# Changing a nanobody against a bacterial carrier domain-containing protein

The target, a bacterial carrier domain-containing protein: MQDEKQDLELFDKLVGHIGEFVERDVSHLTPRSHLNNSIEGMSSLKMIELLLYLEDCFGVDFEESAMDKLETMQDLEDYIRQTQDAARQQA

The starting nanobody: EVQLVESGGGLVQPGGSLTLSCAASGFTFSDSAMAWYRQAPGKKRELVAGIGDGGETLYMDSVKGRFTISRDNAKNSVYLQMNSLRAEDTAVYYCARFHGESEPGRLIFHWGQGTLVTVSS

Predicted complex (target, then binder):
């Protein structure tokens, strides 16, 4: 198991899945990129559809309290990591 | 100052109908995607329906075919027509504004105060 590289791998997977969803190159995204305005042509409604897509990709559930706090790619990555870690430890 | 004011909630019998309204002010309404969320007692707040600034809509499976979201940009208002109401639709319904793309910010930028819908026989 190569667990020591999960941080870099998770961000790259996240960007990859976003690119798959929007069907274009989003390699410009950085951890500081704001979710609401860093993807050209991405409406806020489409962003909600993206989050539902990512739930399936990562096996997580985006609760309403997380939605209030999501501003950046780092926030999104952190939430996914914490949720996946919690699920593994409780399994 | 941004305000989202919901109205139209109330008590209704199963199978009945209600129309919720959300009057918006303090921002360029036509540029914002809007949504209705609801929170039932003891449950997390959940998406019900969304409507984009271009009029595209999104419905959760639990409400498809029964609820219709619409907007009137001339009146700065978003509506939720709820038909064939069931007991499980009992909740506080919240209007939400999504952040536009012109400034960095949270995905959901503003919430209304909520309006209570009770479906009971």
């Amino acid at each position: 198991m190569q667990d020591e590289k999960q941080d870099l791998e998770l961000f790259d997977k996240l960007v990859g899945h976003i690119g798959e969803f929007v069907e274009r190159d989003v390699s410009h995204l950085t951890p500081r990129s704001h979710l609401n305005n860093s993807i050209e042509g991405m409406s806020s409604l489409k962003m909600i559809e993206l989050l539902l897509y990512l739930e399936d990709c990562f096996g997580v559930d985006f609760e309403e309290s997380a939605m209030d706090k999501l501003e950046t790619m780092q926030d999104l990555e952190d939430y996914i990591r914490q949720t996946q870690d919690a699920a593994r430890q409780q399994a | 100052e941004v305000q989202l004011v919901e109205s139209g909630g109330g008590l209704v019998q199963p199978g009945g109908s209600l129309t919720l309204s959300c009057a918006a002010s303090g921002f360029t309404f036509s540029d914002s995607a809007m949504a209705w969320y609801r929170q039932a007692p003891g449950k997390k707040r959940e998406l019900v329906a969304g409507i984009g600034d271009g009029g595209e809509t999104l419905y959760m499976d639990s409400v498809k075919g029964r609820f219709t979201i619409s907007r009137d940009n001339a009146k700065n208002s978003v509506y939720l027509q709820m038909n064939s109401l069931r007991a499980e639709d009992t909740a506080v319904y919240y209007c939400a504004r999504f952040h536009g793309e012109s400034e960095p910010g949270r995905l959901i930028f503003h919430w209304g105060q909520g309006t209570l819908v009770t479906v009971s026989s």

In the starting model, binder Glu56, Leu58 and Met60 lie along the target helix bearing Leu45, Glu49 and Leu52. The binder's CDR3 loop reaches target Asn36, Ser44, Met47, Ile48, Met67 and Leu70, near the target's acidic Glu64, Asp68 and Glu71.

All structures and binding outcomes here are computed, not measured. Numbering is sequential along each chain, with no antibody scheme, and residues belong to the binder unless assigned to the target.

## Candidate 1

Does Arg106 to Ala bring stronger predicted binding than the starting design has?

No, the two are about level. Either side chain at this CDR3 position only grazes target Asp68, Leu70 and Glu71, suggesting that the positive charge contributes little in this pose. The starting design stays.

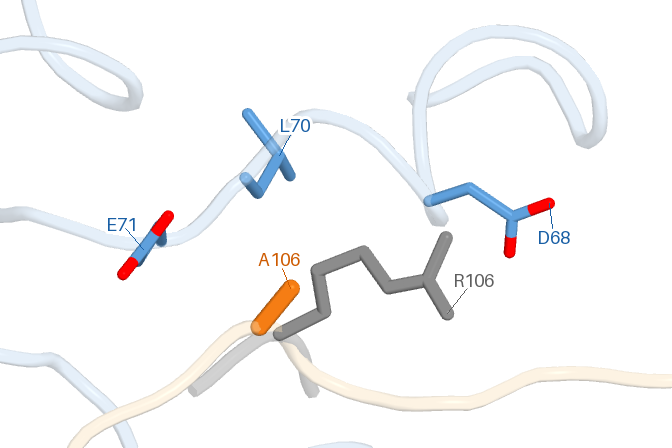
Arg106 to Ala, with the old side chain gray, the new one orange, and target Asp68, Leu70 and Glu71 blue. Only one of the repeated predictions is pictured each time, with dashes for its possible hydrogen bonds; the text follows the consensus of the predictions, so the two can differ.

## Candidate 2

Do Glu101 to Asp and Phe109 to Tyr leave predicted binding unchanged?

Yes, essentially. Both CDR3 changes are conservative: the shorter acid still just brushes the target loop around Asn36, and neither ring at 109 makes a steady contact. Neither change is kept.

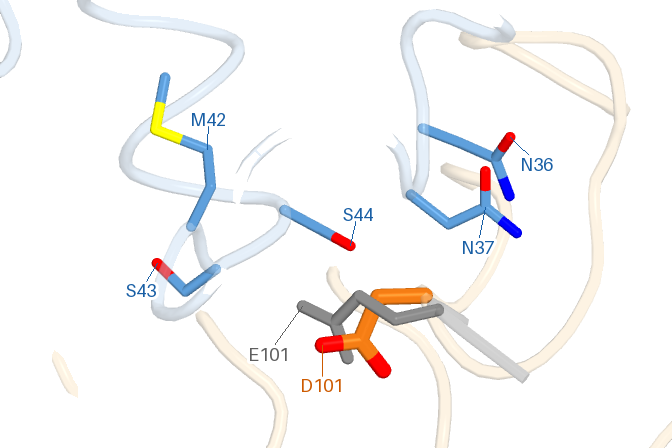
Glu101 to Asp, with target Asn36, Asn37, Met42, Ser43 and Ser44.

## Candidate 3

With His99 to Tyr and Gly100 to Ile, is the binder expected to hold on as well as before?

Yes, and better. Position 99 gives up its hydrogen bonds to target Asn36 and Ser44. Gly100 offered a backbone hydrogen bond to target Asn36, whereas Ile100 packs against target Asn36, Ser44 and Met47. The added packing may outweigh the lost bonds, though neither change can be credited alone. Both carry forward.

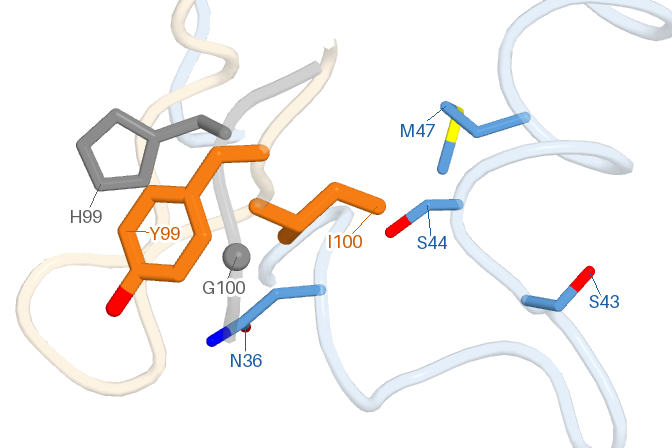
Gly100 to Ile and His99 to Tyr, the old binder laid onto the new pose, with target Asn36, Ser43, Ser44 and Met47.

## Candidate 4

Is Phe109 to Arg predicted to improve, impair or maintain binding?

It likely impairs binding and is dropped. In the best design so far, Phe109 rests on target Met67. Arginine also reaches target Glu64, but Phe98 loses its packing on target Ser44 and Met47. A ring probably suits the methionine's nonpolar surface better than a charged group does.

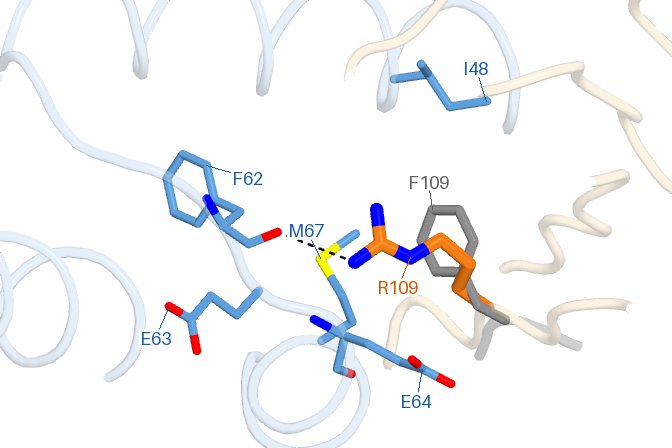
Phe109 to Arg, with target Ile48, Phe62, Glu63, Glu64 and Met67.

## Candidate 5

Is Pro104 to Thr modelled as affinity-enhancing, affinity-reducing or neutral?

It is modelled as affinity-enhancing and is kept. Proline hardly meets target Glu71, while threonine packs against it. Arg106 also gains a salt bridge to target Glu71 and a hydrogen bond to the backbone of target Asp68. Removing proline's constraint may let CDR3 settle differently, although Phe98 and Ile100 leave target Met47.

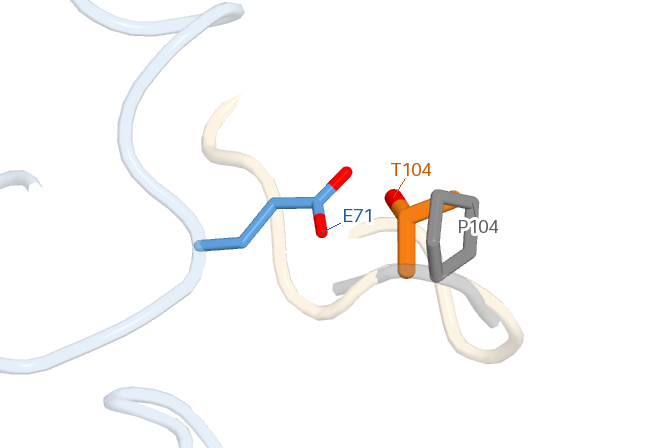
Pro104 to Thr, with target Glu71.

## Candidate 6

Do Glu56 to Asp and Phe98 to Val strengthen predicted binding?

No, it roughly matches the best design so far. In CDR2, the shorter Asp56 largely withdraws from target Leu45. Val98 also loses the ring's contact with that leucine, but stays on target Ile48 and makes a backbone hydrogen bond to target Ser44. Gains and losses may cancel, and the pair is set aside.

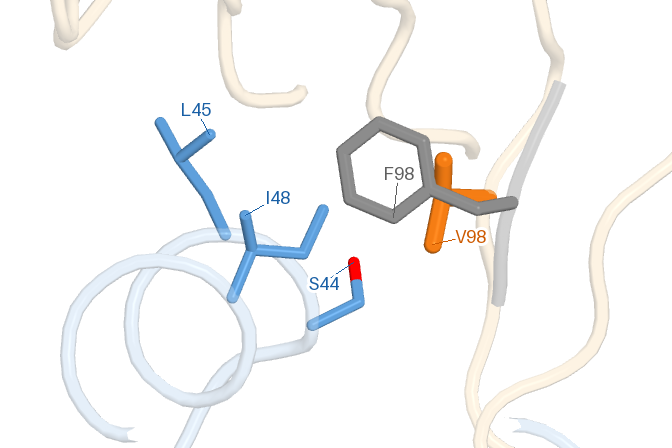
Phe98 to Val, with target Ser44, Leu45 and Ile48.

## Candidate 7

Do Glu101 to His and Arg106 to Tyr leave computed binding unchanged?

No, it falls sharply, and both are discarded. Glu101 had no steady contact, while Arg106 engaged target Asp68 and Glu71. A bulky ring may fit poorly at 106, but the candidate cannot be placed reliably, so contacts cannot establish the cause.

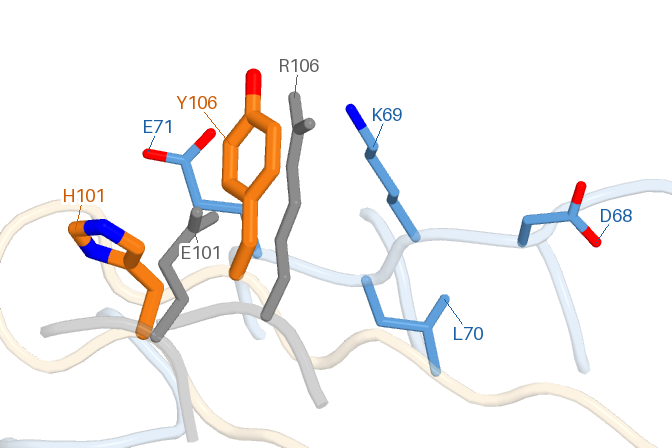
Arg106 to Tyr and Glu101 to His, with target Asp68, Lys69, Leu70 and Glu71.

## Candidate 8

With Thr104 to Tyr and Leu107 to His, does the modelled binder hold on as well?

No, it holds less well. Position 104 trades target Glu71 for target His34 and Asn37. Leu107 lay against target Ser44 and Ile48; histidine instead meets target Met47 and hydrogen-bonds to target Asn36. The new polar contacts may not repay the lost nonpolar packing, though either change could be responsible. Neither stays.

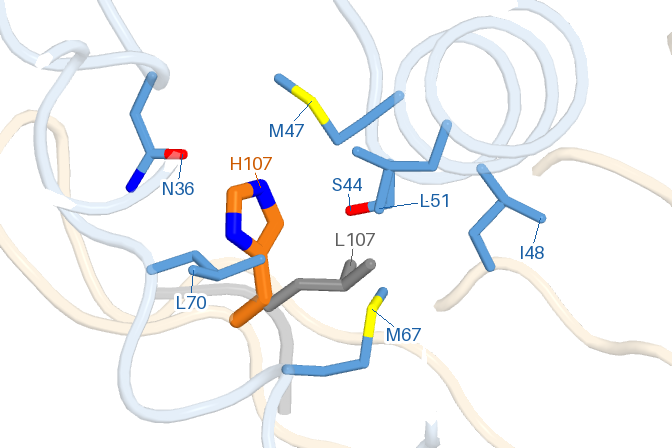
Leu107 to His, with target Asn36, Ser44, Met47, Ile48, Leu51, Met67 and Leu70.

## Candidate 9

Are Glu56 to Met and Leu58 to Asn expected to improve, impair or maintain binding?

They likely impair it greatly and are dropped. Both original CDR2 residues lean on target Leu45, and Leu58 also touches target Glu49. Polar asparagine may cover this helix poorly, but no dependable pose is available to check that idea.

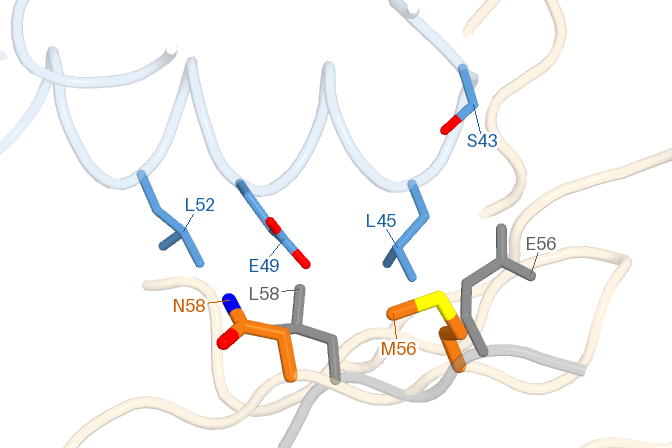
Leu58 to Asn and Glu56 to Met, with target Ser43, Leu45, Glu49 and Leu52.

## Candidate 10

Does the prediction class Phe98 to Val with Arg106 to Ala as affinity-enhancing, affinity-reducing or neutral?

The pair is predicted to enhance affinity, and both carry forward. Val98 again keeps target Ile48 and gains a backbone hydrogen bond to target Ser44. Ala106 gives up the salt bridge to target Glu71 but still touches target Asp68. Meanwhile, Ile100 gains target Ser43, and Leu107 shifts from target Ile48 to Met47.

Each change appeared earlier in a neutral candidate, so the benefit seems to depend on context, perhaps because smaller side chains together let the loop reseat.

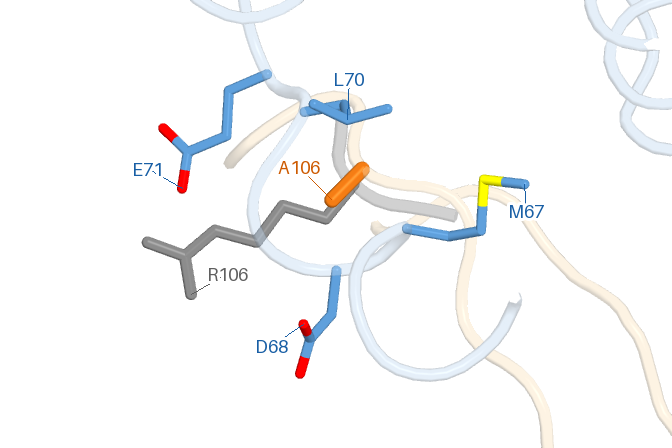
Arg106 to Ala, with target Met67, Asp68, Leu70 and Glu71.

## Candidate 11

Do Gly52 to Phe and Gly105 to Gln bring stronger computed binding?

No, it weakens greatly, leaving no trustworthy pose. Gly52 in CDR2 only skims target Leu45, and Gly105 in CDR3 skims target Asn36 and Leu70. Either position may need glycine's small size or backbone freedom. Both glycines stay.

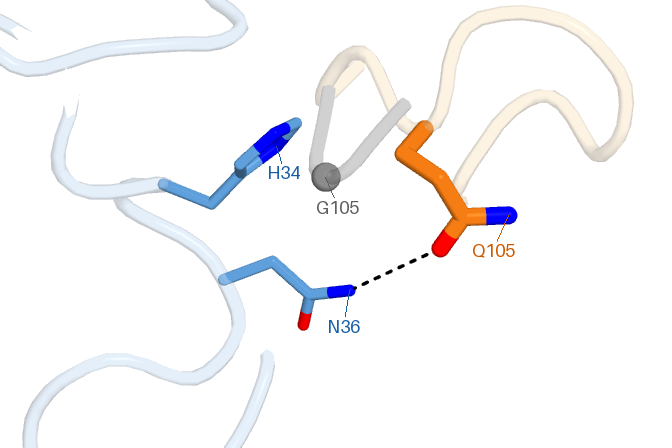
Gly105 to Gln, with target His34 and Asn36.

## Candidate 12

Does Gly54 to Glu leave predicted binding unchanged?

Yes, about unchanged. This CDR2 position has no lasting target contact before or after, so the added acid apparently finds no partner. It is not kept.

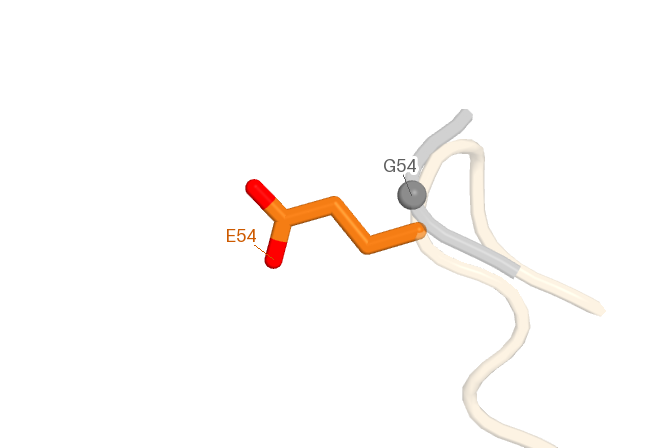
Gly54 to Glu, with no target residue close enough to be drawn.

## Candidate 13

With Ala106 to Met and Phe109 to Lys, is the binder expected to hold on as well?

No, far less well. Met106 extends from target Asp68 to Glu71. Lys109 forms salt bridges with target Glu64 and Asp68, but gives up the ring's packing on target Ile48, Glu64 and Met67. As with Arg109, charge seems a poor substitute for nonpolar contact, although Met106 may share the blame. Both are discarded.

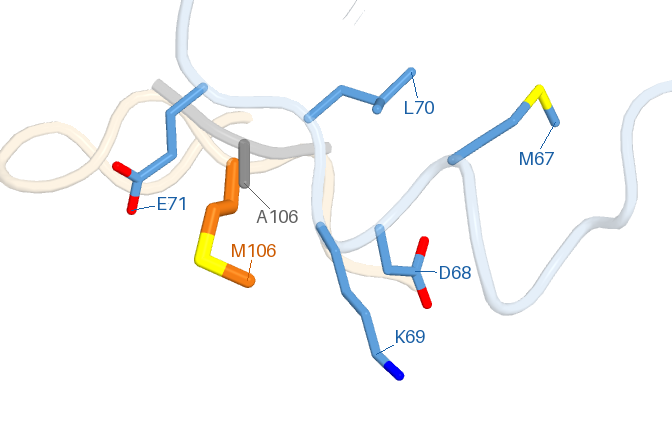
Ala106 to Met, with target Met67, Asp68, Lys69, Leu70 and Glu71.

## Candidate 14

Are Thr57 to Phe and Tyr99 to Phe predicted to improve, impair or maintain binding?

They likely maintain it. Position 57 in CDR2 goes from no steady contact to a glancing one with target Leu45. The ring at 99 only brushes target Ser44, with or without its hydroxyl. Neither change is adopted.

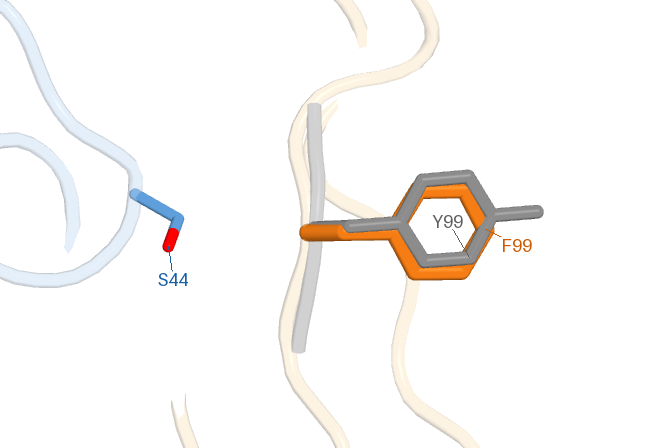
Tyr99 to Phe, with target Ser44.

## Candidate 15

Is Gly105 to Asp with Ile108 to Phe modelled as affinity-enhancing, affinity-reducing or neutral?

It is modelled as strongly affinity-reducing and is dropped. Asp105 presses on target His34, Asn36 and Asn37, where glycine made little contact. Position 108 moves from target Asp68 to Lys69, and Ala106 loses target Asp68 too. Extra bulk at either changed position may displace CDR3.

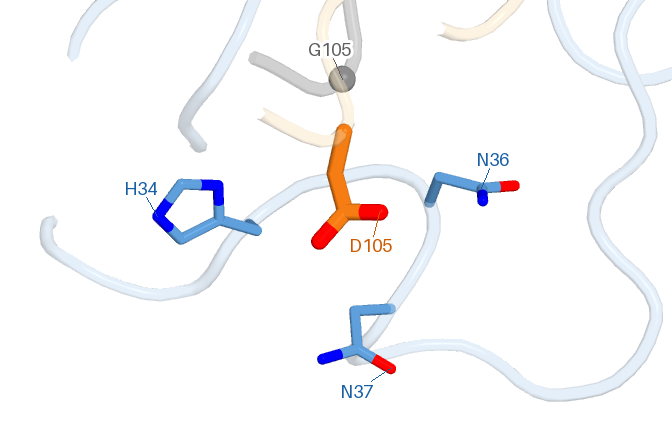
Gly105 to Asp, with target His34, Asn36 and Asn37.

## Candidate 16

Does Thr28 to Val bring stronger predicted binding?

No, it stays near the best design so far. This CDR1 position makes no steady target contact with either side chain, so exchanging a hydroxyl for a methyl presumably matters little. Thr28 remains.

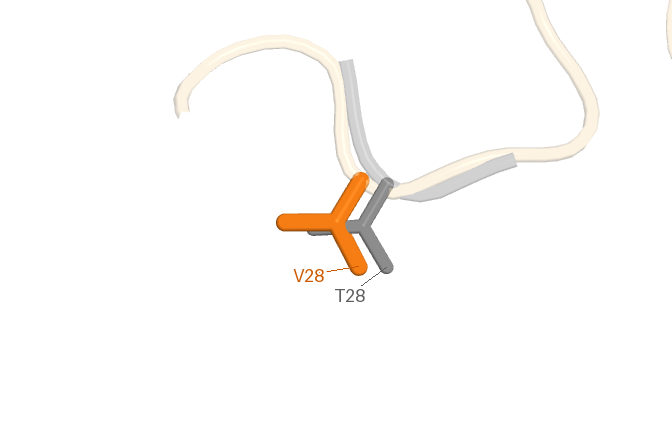
Thr28 to Val, with no target residue near enough to be drawn.

## Candidate 17

Do Leu58 to Tyr and Leu107 to Asn leave computed binding unchanged?

No, it drops steeply, and neither is kept. Leu58 covered target Leu45 and Glu49, while Leu107 covered target Ser44 and Met47. Disturbing both patches plausibly costs packing, but the new pose is too uncertain to show which matters more.

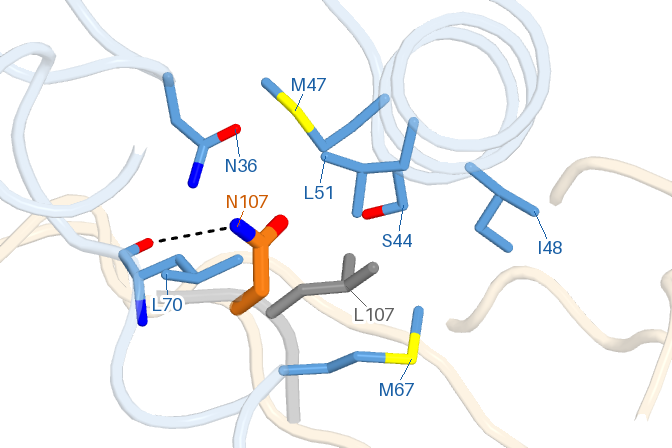
Leu107 to Asn, with target Asn36, Ser44, Met47, Ile48, Leu51, Met67 and Leu70.

## What this target wants from a binder

Candidate 10 is the best overall, carrying Phe98 to Val, His99 to Tyr, Gly100 to Ile, Pro104 to Thr and Arg106 to Ala. Its predicted binding is far better than the starting design's, and its interface is modelled with moderate confidence.

Its sequence: EVQLVESGGGLVQPGGSLTLSCAASGFTFSDSAMAWYRQAPGKKRELVAGIGDGGETLYMDSVKGRFTISRDNAKNSVYLQMNSLRAEDTAVYYCARVYIESETGALIFHWGQGTLVTVSS

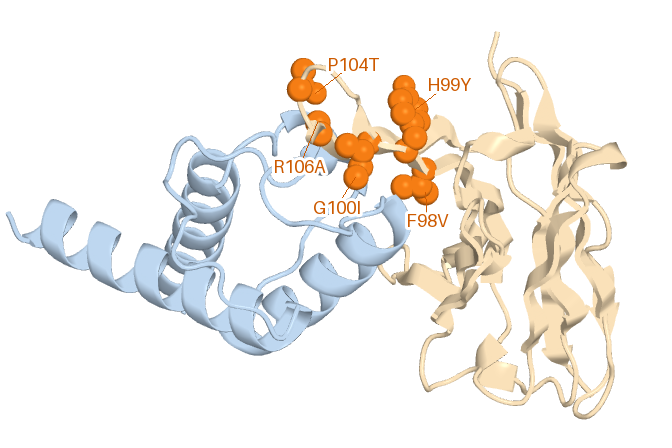
The whole final complex, target pale blue and binder pale orange, with side chains that differ from the start as orange spheres.

The predictions favor a largely nonpolar CDR3 face: Val98 on target Ser44 and Ile48, Ile100 on target Asn36, Ser43 and Ser44, Leu107 on target Ser44 and Met47, and the Phe109 ring across target Ile48, Glu64 and Met67. Uncharged residues serve at the acidic edge, with Thr104 on target Glu71 and Ala106 and Ile108 on target Asp68. Outside CDR3, nonpolar Leu58 and Met60 cover target Leu45, Glu49 and Leu52.

The predictions disfavor a positive charge at 109, despite the nearby target acids. More tentatively, because those changes come in pairs, they disfavor polar residues at 107, replacing Leu58, enlarging Gly52 or Gly105, and aromatic rings at 104, 106 or 108.